# Fitting a nanobody to the bacterial toxin RelE

Our starting design was a nanobody modelled against the bacterial addiction module toxin RelE. Every structure and binding outcome we will look at came from computer prediction, with nothing measured.

The target: MKKIVILPSFERSIRRFTSTEKDRLIITLEKFNDFLVTGRISSGLGFKKIRHDIYEFRIDIRLRVIVKDEDDALYMVLAGTHEDIKRYLKDFS

The starting nanobody: QVQLQESGGGLVQPGGSLRLSCAASGTDSILPFPGWYRQAPGKERELVASITRRGSRFYAESVEGRFTISRDNVKNTLYLQMNSLKPEDTAMYYCRDWSETSWGQGTQVTVSS

Folding the sequences together gives this model.
Amino acid sequence: MKKIVILPSFERSIRRFTSTEKDRLIITLEKFNDFLVTGRISSGLGFKKIRHDIYEFRIDIRLRVIVKDEDDALYMVLAGTHEDIKRYLKDFS
Amino acid sequence: QVQLQESGGGLVQPGGSLRLSCAASGTDSILPFPGWYRQAPGKERELVASITRRGSRFYAESVEGRFTISRDNVKNTLYLQMNSLKPEDTAMYYCRDWSETSWGQGTQVTVSS
């Protein structure tokens, strides 16, 4: 199982999350870890490939997490809205 | 009111090891997402490592492979094992649950030849 690494961009992106959004994120991170360990995807995670080596999963209807899959680790890149993700991805097209 | 007390900092040579402790009091509940943060002079405070109630561990890139976060839910205590320390790890280290907004006194780690 690959290691999970938090990038500074991810930490910065969640600083402004409300306590409710942080609670949802914690649940989502545990679901993601369970998926990596067991191979079983839980309902509502919404895990999907966006681009080569870039994946997303859902926190809730509005917020998502972006993960970059590299040979040595899974990098948690940012959490945010669809617009936040769109802005991020334009720099990597 | 949850109170977190950091300890275990000190002066160590490059390549050395330290183990930080964070004792929680004022609650019977296991903290949901506690973590270690650090702040070097002139820099922003940054997340170093965090661990969920269920034991999922997350690390900053700069410390992955060298630091290990762990928790003892019986003692309600959080640990950070720091190995292969570098001068760049010099900082004030804090523990805090993700939902909290206040910081404790911290514990100083100084890595100097």

Numbering is sequential along each chain, with no antibody scheme applied.

The nanobody lay across two target helices and the neighbouring strands. Its F33, in CDR1, rested on target I26 and L29, while W98, in CDR3, met I14, K22, L25 and I26. In CDR2, F58 covered target I4, I6, L29 and M76, and Y59 paired its backbone with that of I6. The same loop's T52, R54 and S56 made polar contacts with target E30, D34 and N33, respectively. The framework helped too, with L47 against target I6 and E11, and salt bridges from E44 and E64 to target R15 and K3.

## S56->L

Once S56->L was made, the predicted interaction with the target was strengthened. The serine had hydrogen-bonded to target N33. Leucine gave up that bond but stayed against N33 and reached I4 and L29, so covering nonpolar surface was probably worth more here. Backbone hydrogen bonds also appeared from binder R54 to target E30 and from binder Y59 to target I4. This mutant became the best design so far.

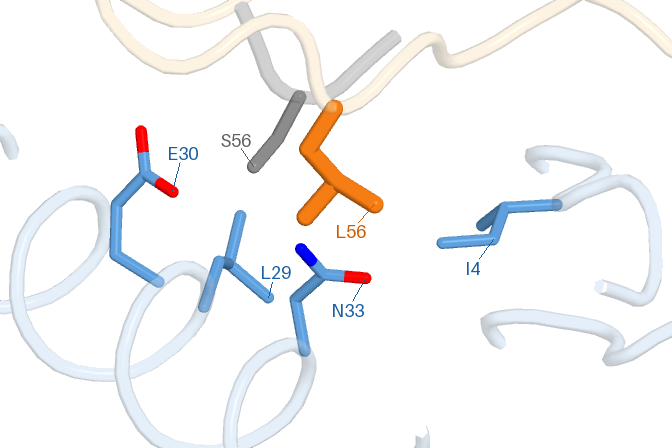
S56->L beside target I4, L29, E30 and N33, with the old side chain gray, the new one orange and target residues blue. The close-ups each come from a single predicted structure, whose polar contacts are dashed; a bond that most other predictions lack is treated as absent in the text.

## L56->I

Given L56->I, the model expected diminished binding. Isoleucine lay against target E30 and N33, losing I4 and L29. Both newly gained backbone bonds disappeared, as did the contact between binder F58 and target M76. The two side chains are equally large, but isoleucine branches nearer the backbone, which suggests that shape mattered. Leucine stayed.

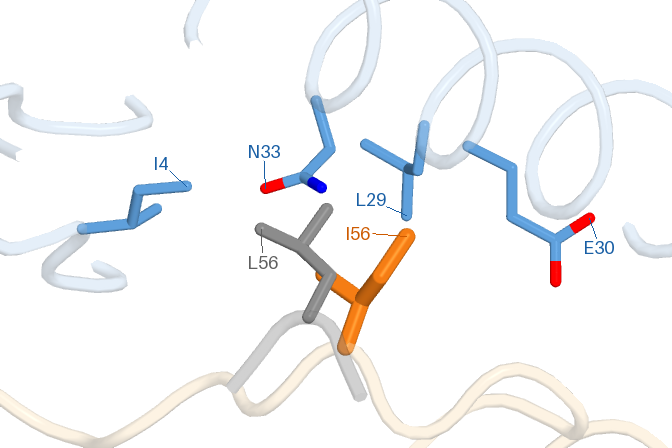
L56->I with target I4, L29, E30 and N33.

## S99->R

The predicted consequence of S99->R was essentially preserved binding. This CDR3 serine had no steady partner, whereas arginine formed a salt bridge with target D23. Meanwhile, binder R54 lost its backbone bond to target E30. The changes may have cancelled, or an exposed charge pair may have offered little. We stayed with serine.

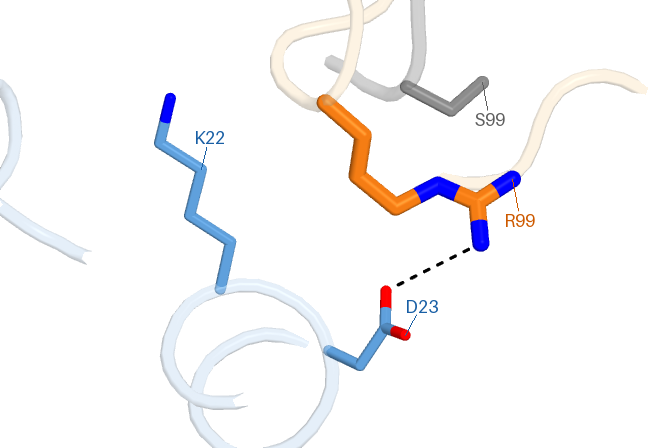
S99->R near target K22 and D23.

## F58->L

With F58->L in place, the modelled interaction remained about as strong. Leucine held on to target I4 and I6 but fell short of L29 and M76. Binder L56 and Y59 lost their contacts with target I4, while binder E61 gained one with Y75. A smaller hydrophobic residue was apparently tolerable, but the substitution was not carried forward.

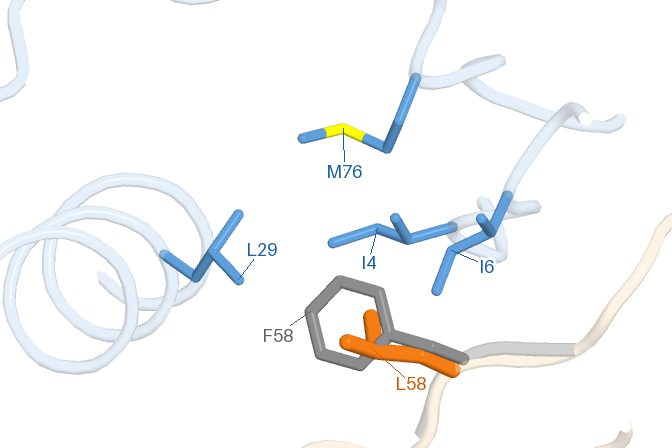
F58->L facing target I4, I6, L29 and M76.

## T52->R

Given T52->R, the model expected greatly diminished binding. Threonine had packed against target E30 and hydrogen-bonded to it, and you might think arginine would suit that acidic neighbour. Yet the mutant could not be placed reliably on the target, so we have no new contacts to read. Perhaps the long side chain lacked room. Threonine was retained.

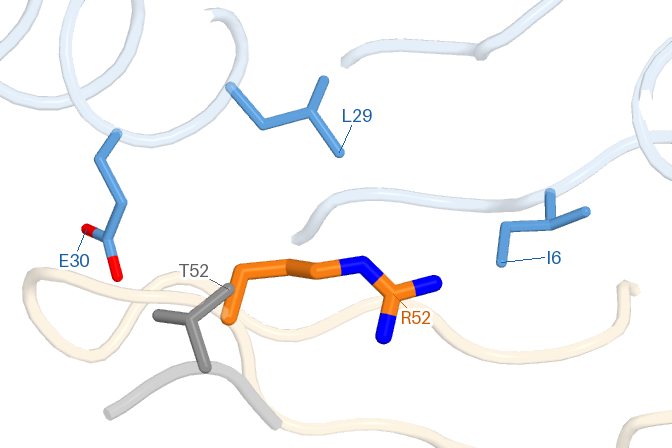
T52->R laid onto the earlier design's pose, with target I6, L29 and E30.

## W98->F

The predicted consequence of W98->F was much stronger binding. Phenylalanine met the same target residues as tryptophan: I14, K22, L25 and I26. Elsewhere, binder P32 settled against target I26, and binder L56 slipped off L29. Those contacts hardly explain so large a gain, though the smaller, wholly nonpolar ring may have seated better between the helices. This mutant, carrying L56 and F98, became the best design so far.

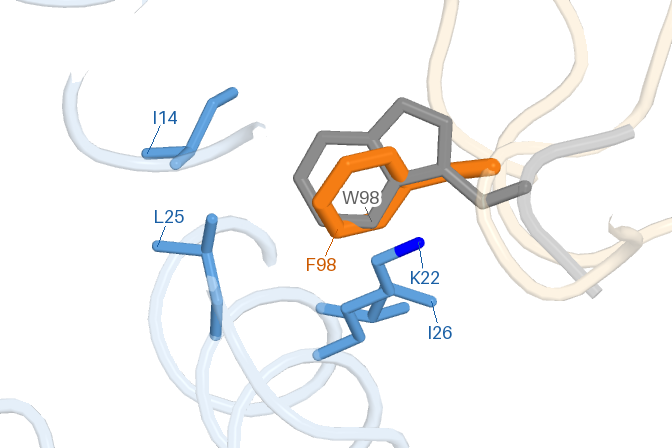
W98->F among target I14, K22, L25 and I26.

## T52->S + L56->V

Once T52->S + L56->V was introduced, the predicted interaction was undermined. By now T52 only grazed target L29 and E30, and serine instead hydrogen-bonded to N33. Valine kept leucine's contacts with target I4 and N33 and added M1. Binder R53 gained a salt bridge to target E30, but both R53 and R54 lost their backbone bonds to it. The loop seems to have shifted unfavourably, though we cannot say which substitution was responsible. Neither was kept.

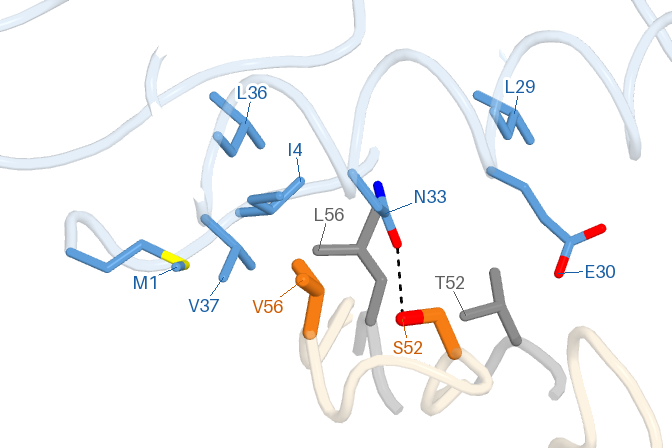
T52->S + L56->V with target M1, I4, L29, E30, N33, L36 and V37.

## F58->V

For F58->V, the model expected weaker binding. Valine retained target I4 and I6 and lost L29 and M76, while binder L56 traded target I4 for L29. Leucine at 58 had lost the same two partners without penalty, albeit in an earlier design, so those losses cannot be the whole story. Valine may simply have been too short, or too branched near the backbone. F58 remained.

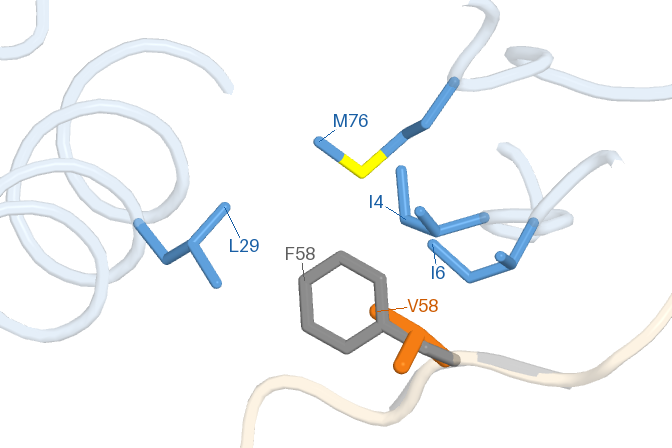
F58->V facing target I4, I6, L29 and M76.

## F33->V + R57->S

The predicted consequence of F33->V + R57->S was sharply weakened binding. Phenylalanine had spanned target I26 and L29, whereas valine reached only I26. Position 57, in CDR2, merely brushed target I4 before and after, and binder R54 lost its backbone bond to E30. Lost hydrophobic cover at 33 is a plausible cause, although it was never tested alone. The pair was dropped.

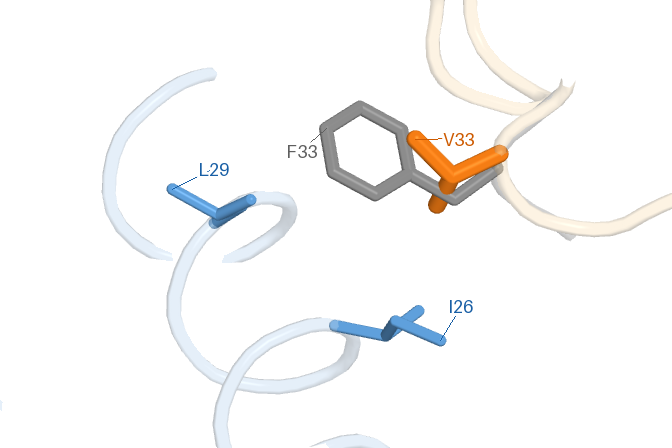
F33->V with target I26 and L29.

## R57->W + S99->N

Once R57->W + S99->N was made, the modelled interaction was badly undermined. Tryptophan, like arginine, scarcely reached target I4. Asparagine gave the previously idle position 99 hydrogen bonds to target S19 and D23 and packing against S19 and K22, while binder P32 left target I26. These contacts do not explain the size of the drop, and they remind us that extra hydrogen bonds guarantee nothing. Both substitutions were discarded.

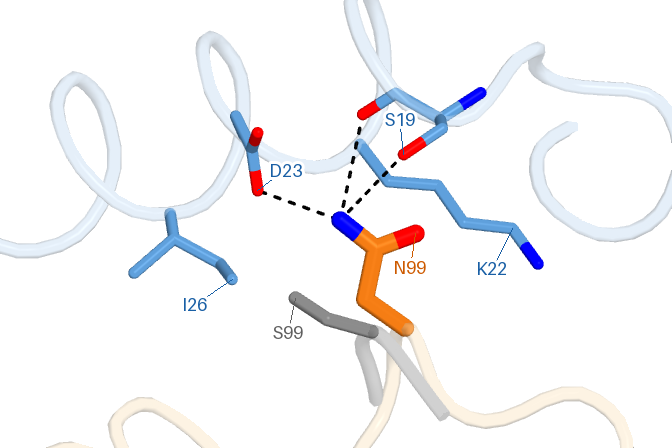
S99->N near target S19, K22, D23 and I26.

## R54->G

Given R54->G, the model expected binding to be largely unaltered. That may surprise you, since arginine had packed on target E30 and formed salt bridges with both E30 and D34. Glycine lost all of that, yet kept the backbone hydrogen bond to E30 and added one to N33. The backbone may therefore have mattered more than the charge. With no gain, R54 stayed.

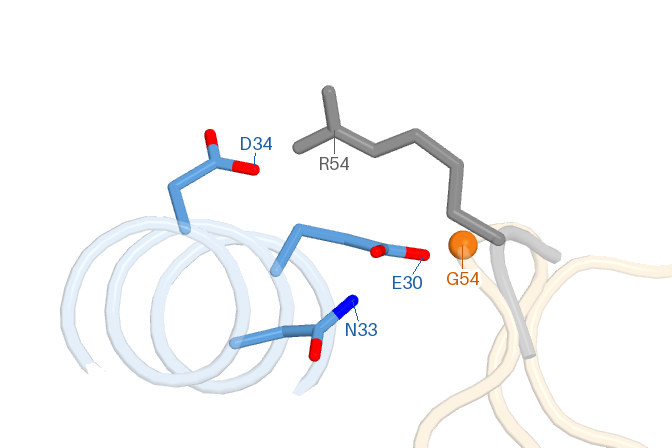
R54->G beside target E30, N33 and D34.

## Y59->M + F98->Y

The predicted consequence of Y59->M + F98->Y was little change in binding. Methionine kept the backbone pairing with target I4 and I6, which needs no particular side chain. Tyrosine at 98 kept all of phenylalanine's partners and added hydrogen bonds to the backbone of target I14 and to K22. Those bonds may only have repaid the cost of taking a hydroxyl out of water. The best design so far was unchanged.

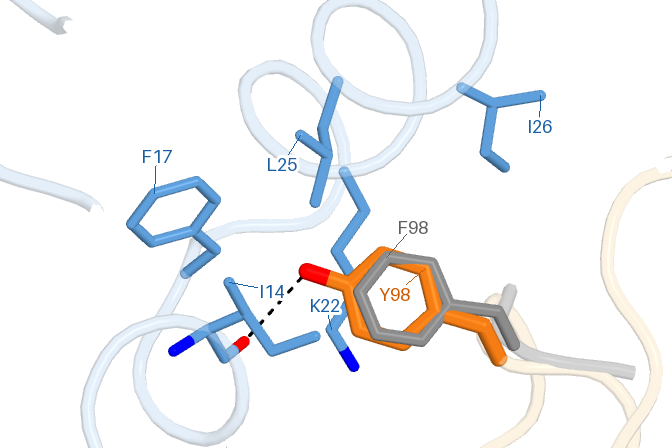
F98->Y among target I14, F17, K22, L25 and I26.

## R53->H + F98->Y

With R53->H + F98->Y, the predicted interaction was severely undermined. In CDR2, R53 had made a backbone hydrogen bond to target E30, which histidine only skimmed. This time tyrosine bonded to target D23 and kept K22 and I26, but lost I14 and L25. Binder P32 also came off target I26. Since tyrosine had just been tolerated in another pair, suspicion falls on histidine or on the combination. Neither substitution was retained.

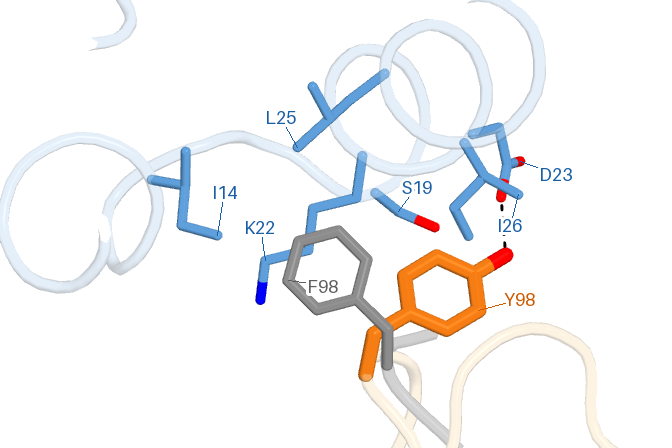
F98->Y with target I14, S19, K22, D23, L25 and I26.

## L56->H + Y59->F

Given L56->H + Y59->F, the model expected far poorer binding. Leucine had rested on target I4 and N33, and tyrosine had paired through its backbone with I4 and I6, but this mutant found no trustworthy position on the target. Position 59 had already accepted methionine, making the polar ring at 56 the likelier cause, though that is an inference. The pair was set aside.

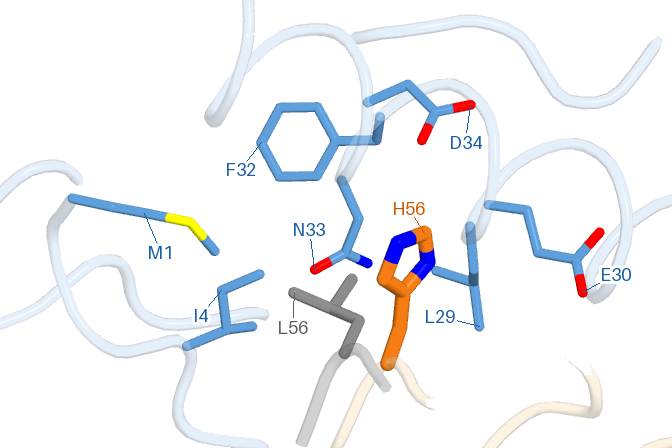
L56->H with target M1, I4, L29, E30, F32, N33 and D34.

## R57->A

The predicted consequence of R57->A was preserved binding. Both side chains lay at the fringe, hardly touching target I4, and the only contact lost was the salt bridge from binder E64 to target K3. Arginine seemed dispensable, which adds to our suspicion of F33->V in the earlier pair with serine at 57. The best design so far stood.

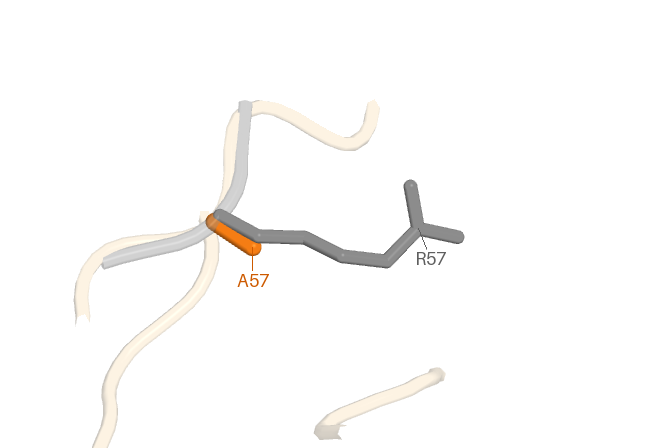
R57->A, with no target residue close enough to be drawn.

## R57->A + S99->R

Once R57->A + S99->R was made, the predicted interaction was strengthened. Alanine again just brushed target I4. Arginine at 99, where serine had lacked a partner, formed its salt bridge with target D23 and now also lay against I26. Each substitution had been neutral alone, although S99->R was tried while W98 was still present. The gain could thus reflect the pairing, or a better fit of arginine beside F98. This mutant became the best design so far.

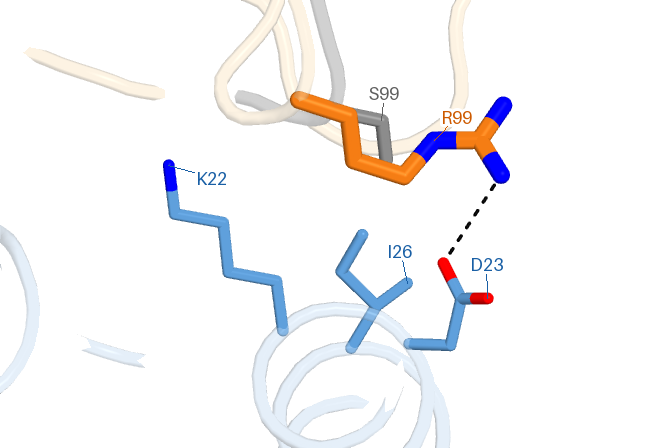
S99->R with target K22, D23 and I26.

## F58->Y + F98->Y

For F58->Y + F98->Y, the model expected a steep fall in binding. Y58 kept target I4, I6 and M76 but lost L29, while Y98 kept K22 and I26 but lost I14 and L25. Binder P32 left target I26, and binder R54 lost its backbone bond to E30. Adding hydroxyls at both hydrophobic patches may have unseated the rings, though we cannot divide the blame. Both phenylalanines stayed.

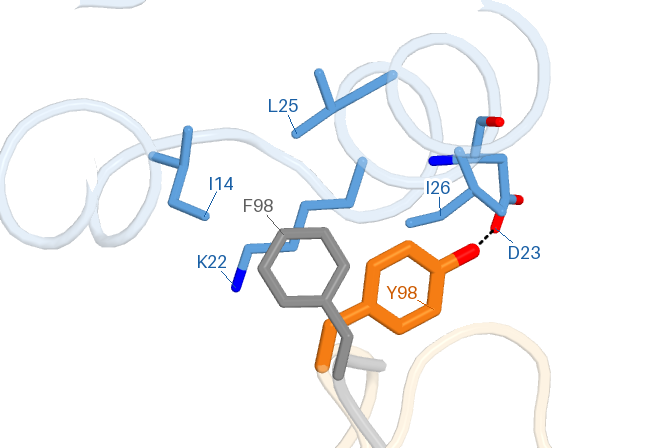
F98->Y near target I14, K22, D23, L25 and I26.

## T52->Y + F58->I

The predicted consequence of T52->Y + F58->I was greatly weakened binding. Tyrosine pressed on target E30, which threonine had only grazed, and isoleucine lost target L29 and M76. Salt bridges formed from binder E44 and R53 to target R15 and E30, but R53 and R54 lost their backbone bonds to E30, and P32 lost I26. Bulk at 52 and early branching at 58 had each fared poorly before, so either could have contributed. Neither was kept.

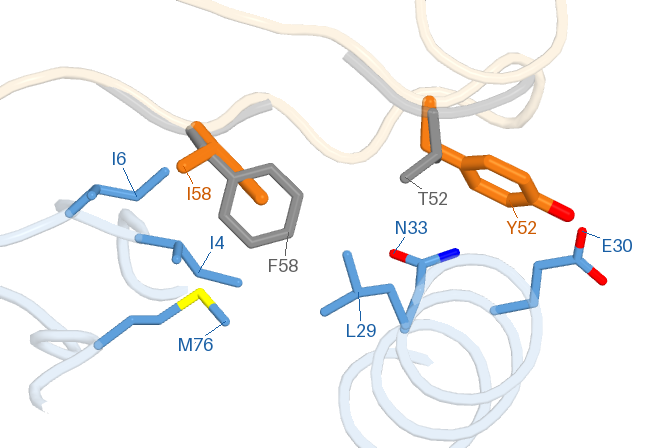
T52->Y + F58->I with target I4, I6, L29, E30, N33 and M76.

## What RelE asks of a binder

The best design overall carried S56->L + R57->A + W98->F + S99->R. It had a confidently modelled interface and was predicted to bind far better than the start.

Its sequence: QVQLQESGGGLVQPGGSLRLSCAASGTDSILPFPGWYRQAPGKERELVASITRRGLAFYAESVEGRFTISRDNVKNTLYLQMNSLKPEDTAMYYCRDFRETSWGQGTQVTVSS

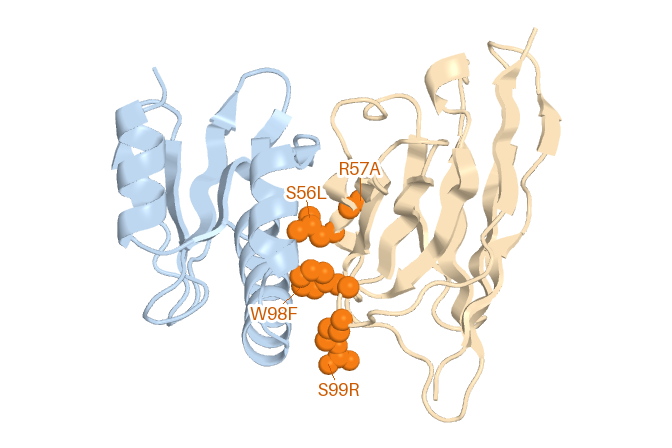
The whole final complex, with the target pale blue, the binder pale orange and side chains that differ from the start as orange spheres.

So what should you take away? The predictions favour well-fitted nonpolar side chains on the binder: phenylalanine at 98 against target I14, K22, L25 and I26, and leucine at 56 against I4, N33 and L36. They also support keeping phenylalanine at 58 over target I4, I6, L29 and M76, where leucine was tolerated, and probably at 33 over I26 and L29.

Around that core, the models favour preserving backbone hydrogen bonds from binder 59 to target I4 and I6, and from 53 and 54 to E30. Salt bridges counted less consistently: arginine at 54 was dispensable, while arginine at 99, facing target D23, helped in a design that also had A57 and F98.

The predictions argue against bulk at 52 and against side chains that branch near the backbone at 56 or 58. More tentatively, since the evidence came from pairs, they discourage shrinking 33, putting histidine at 53 or 56, or adding hydroxyls to both 58 and 98. On this surface, they favour a close fit over simply adding polar contacts.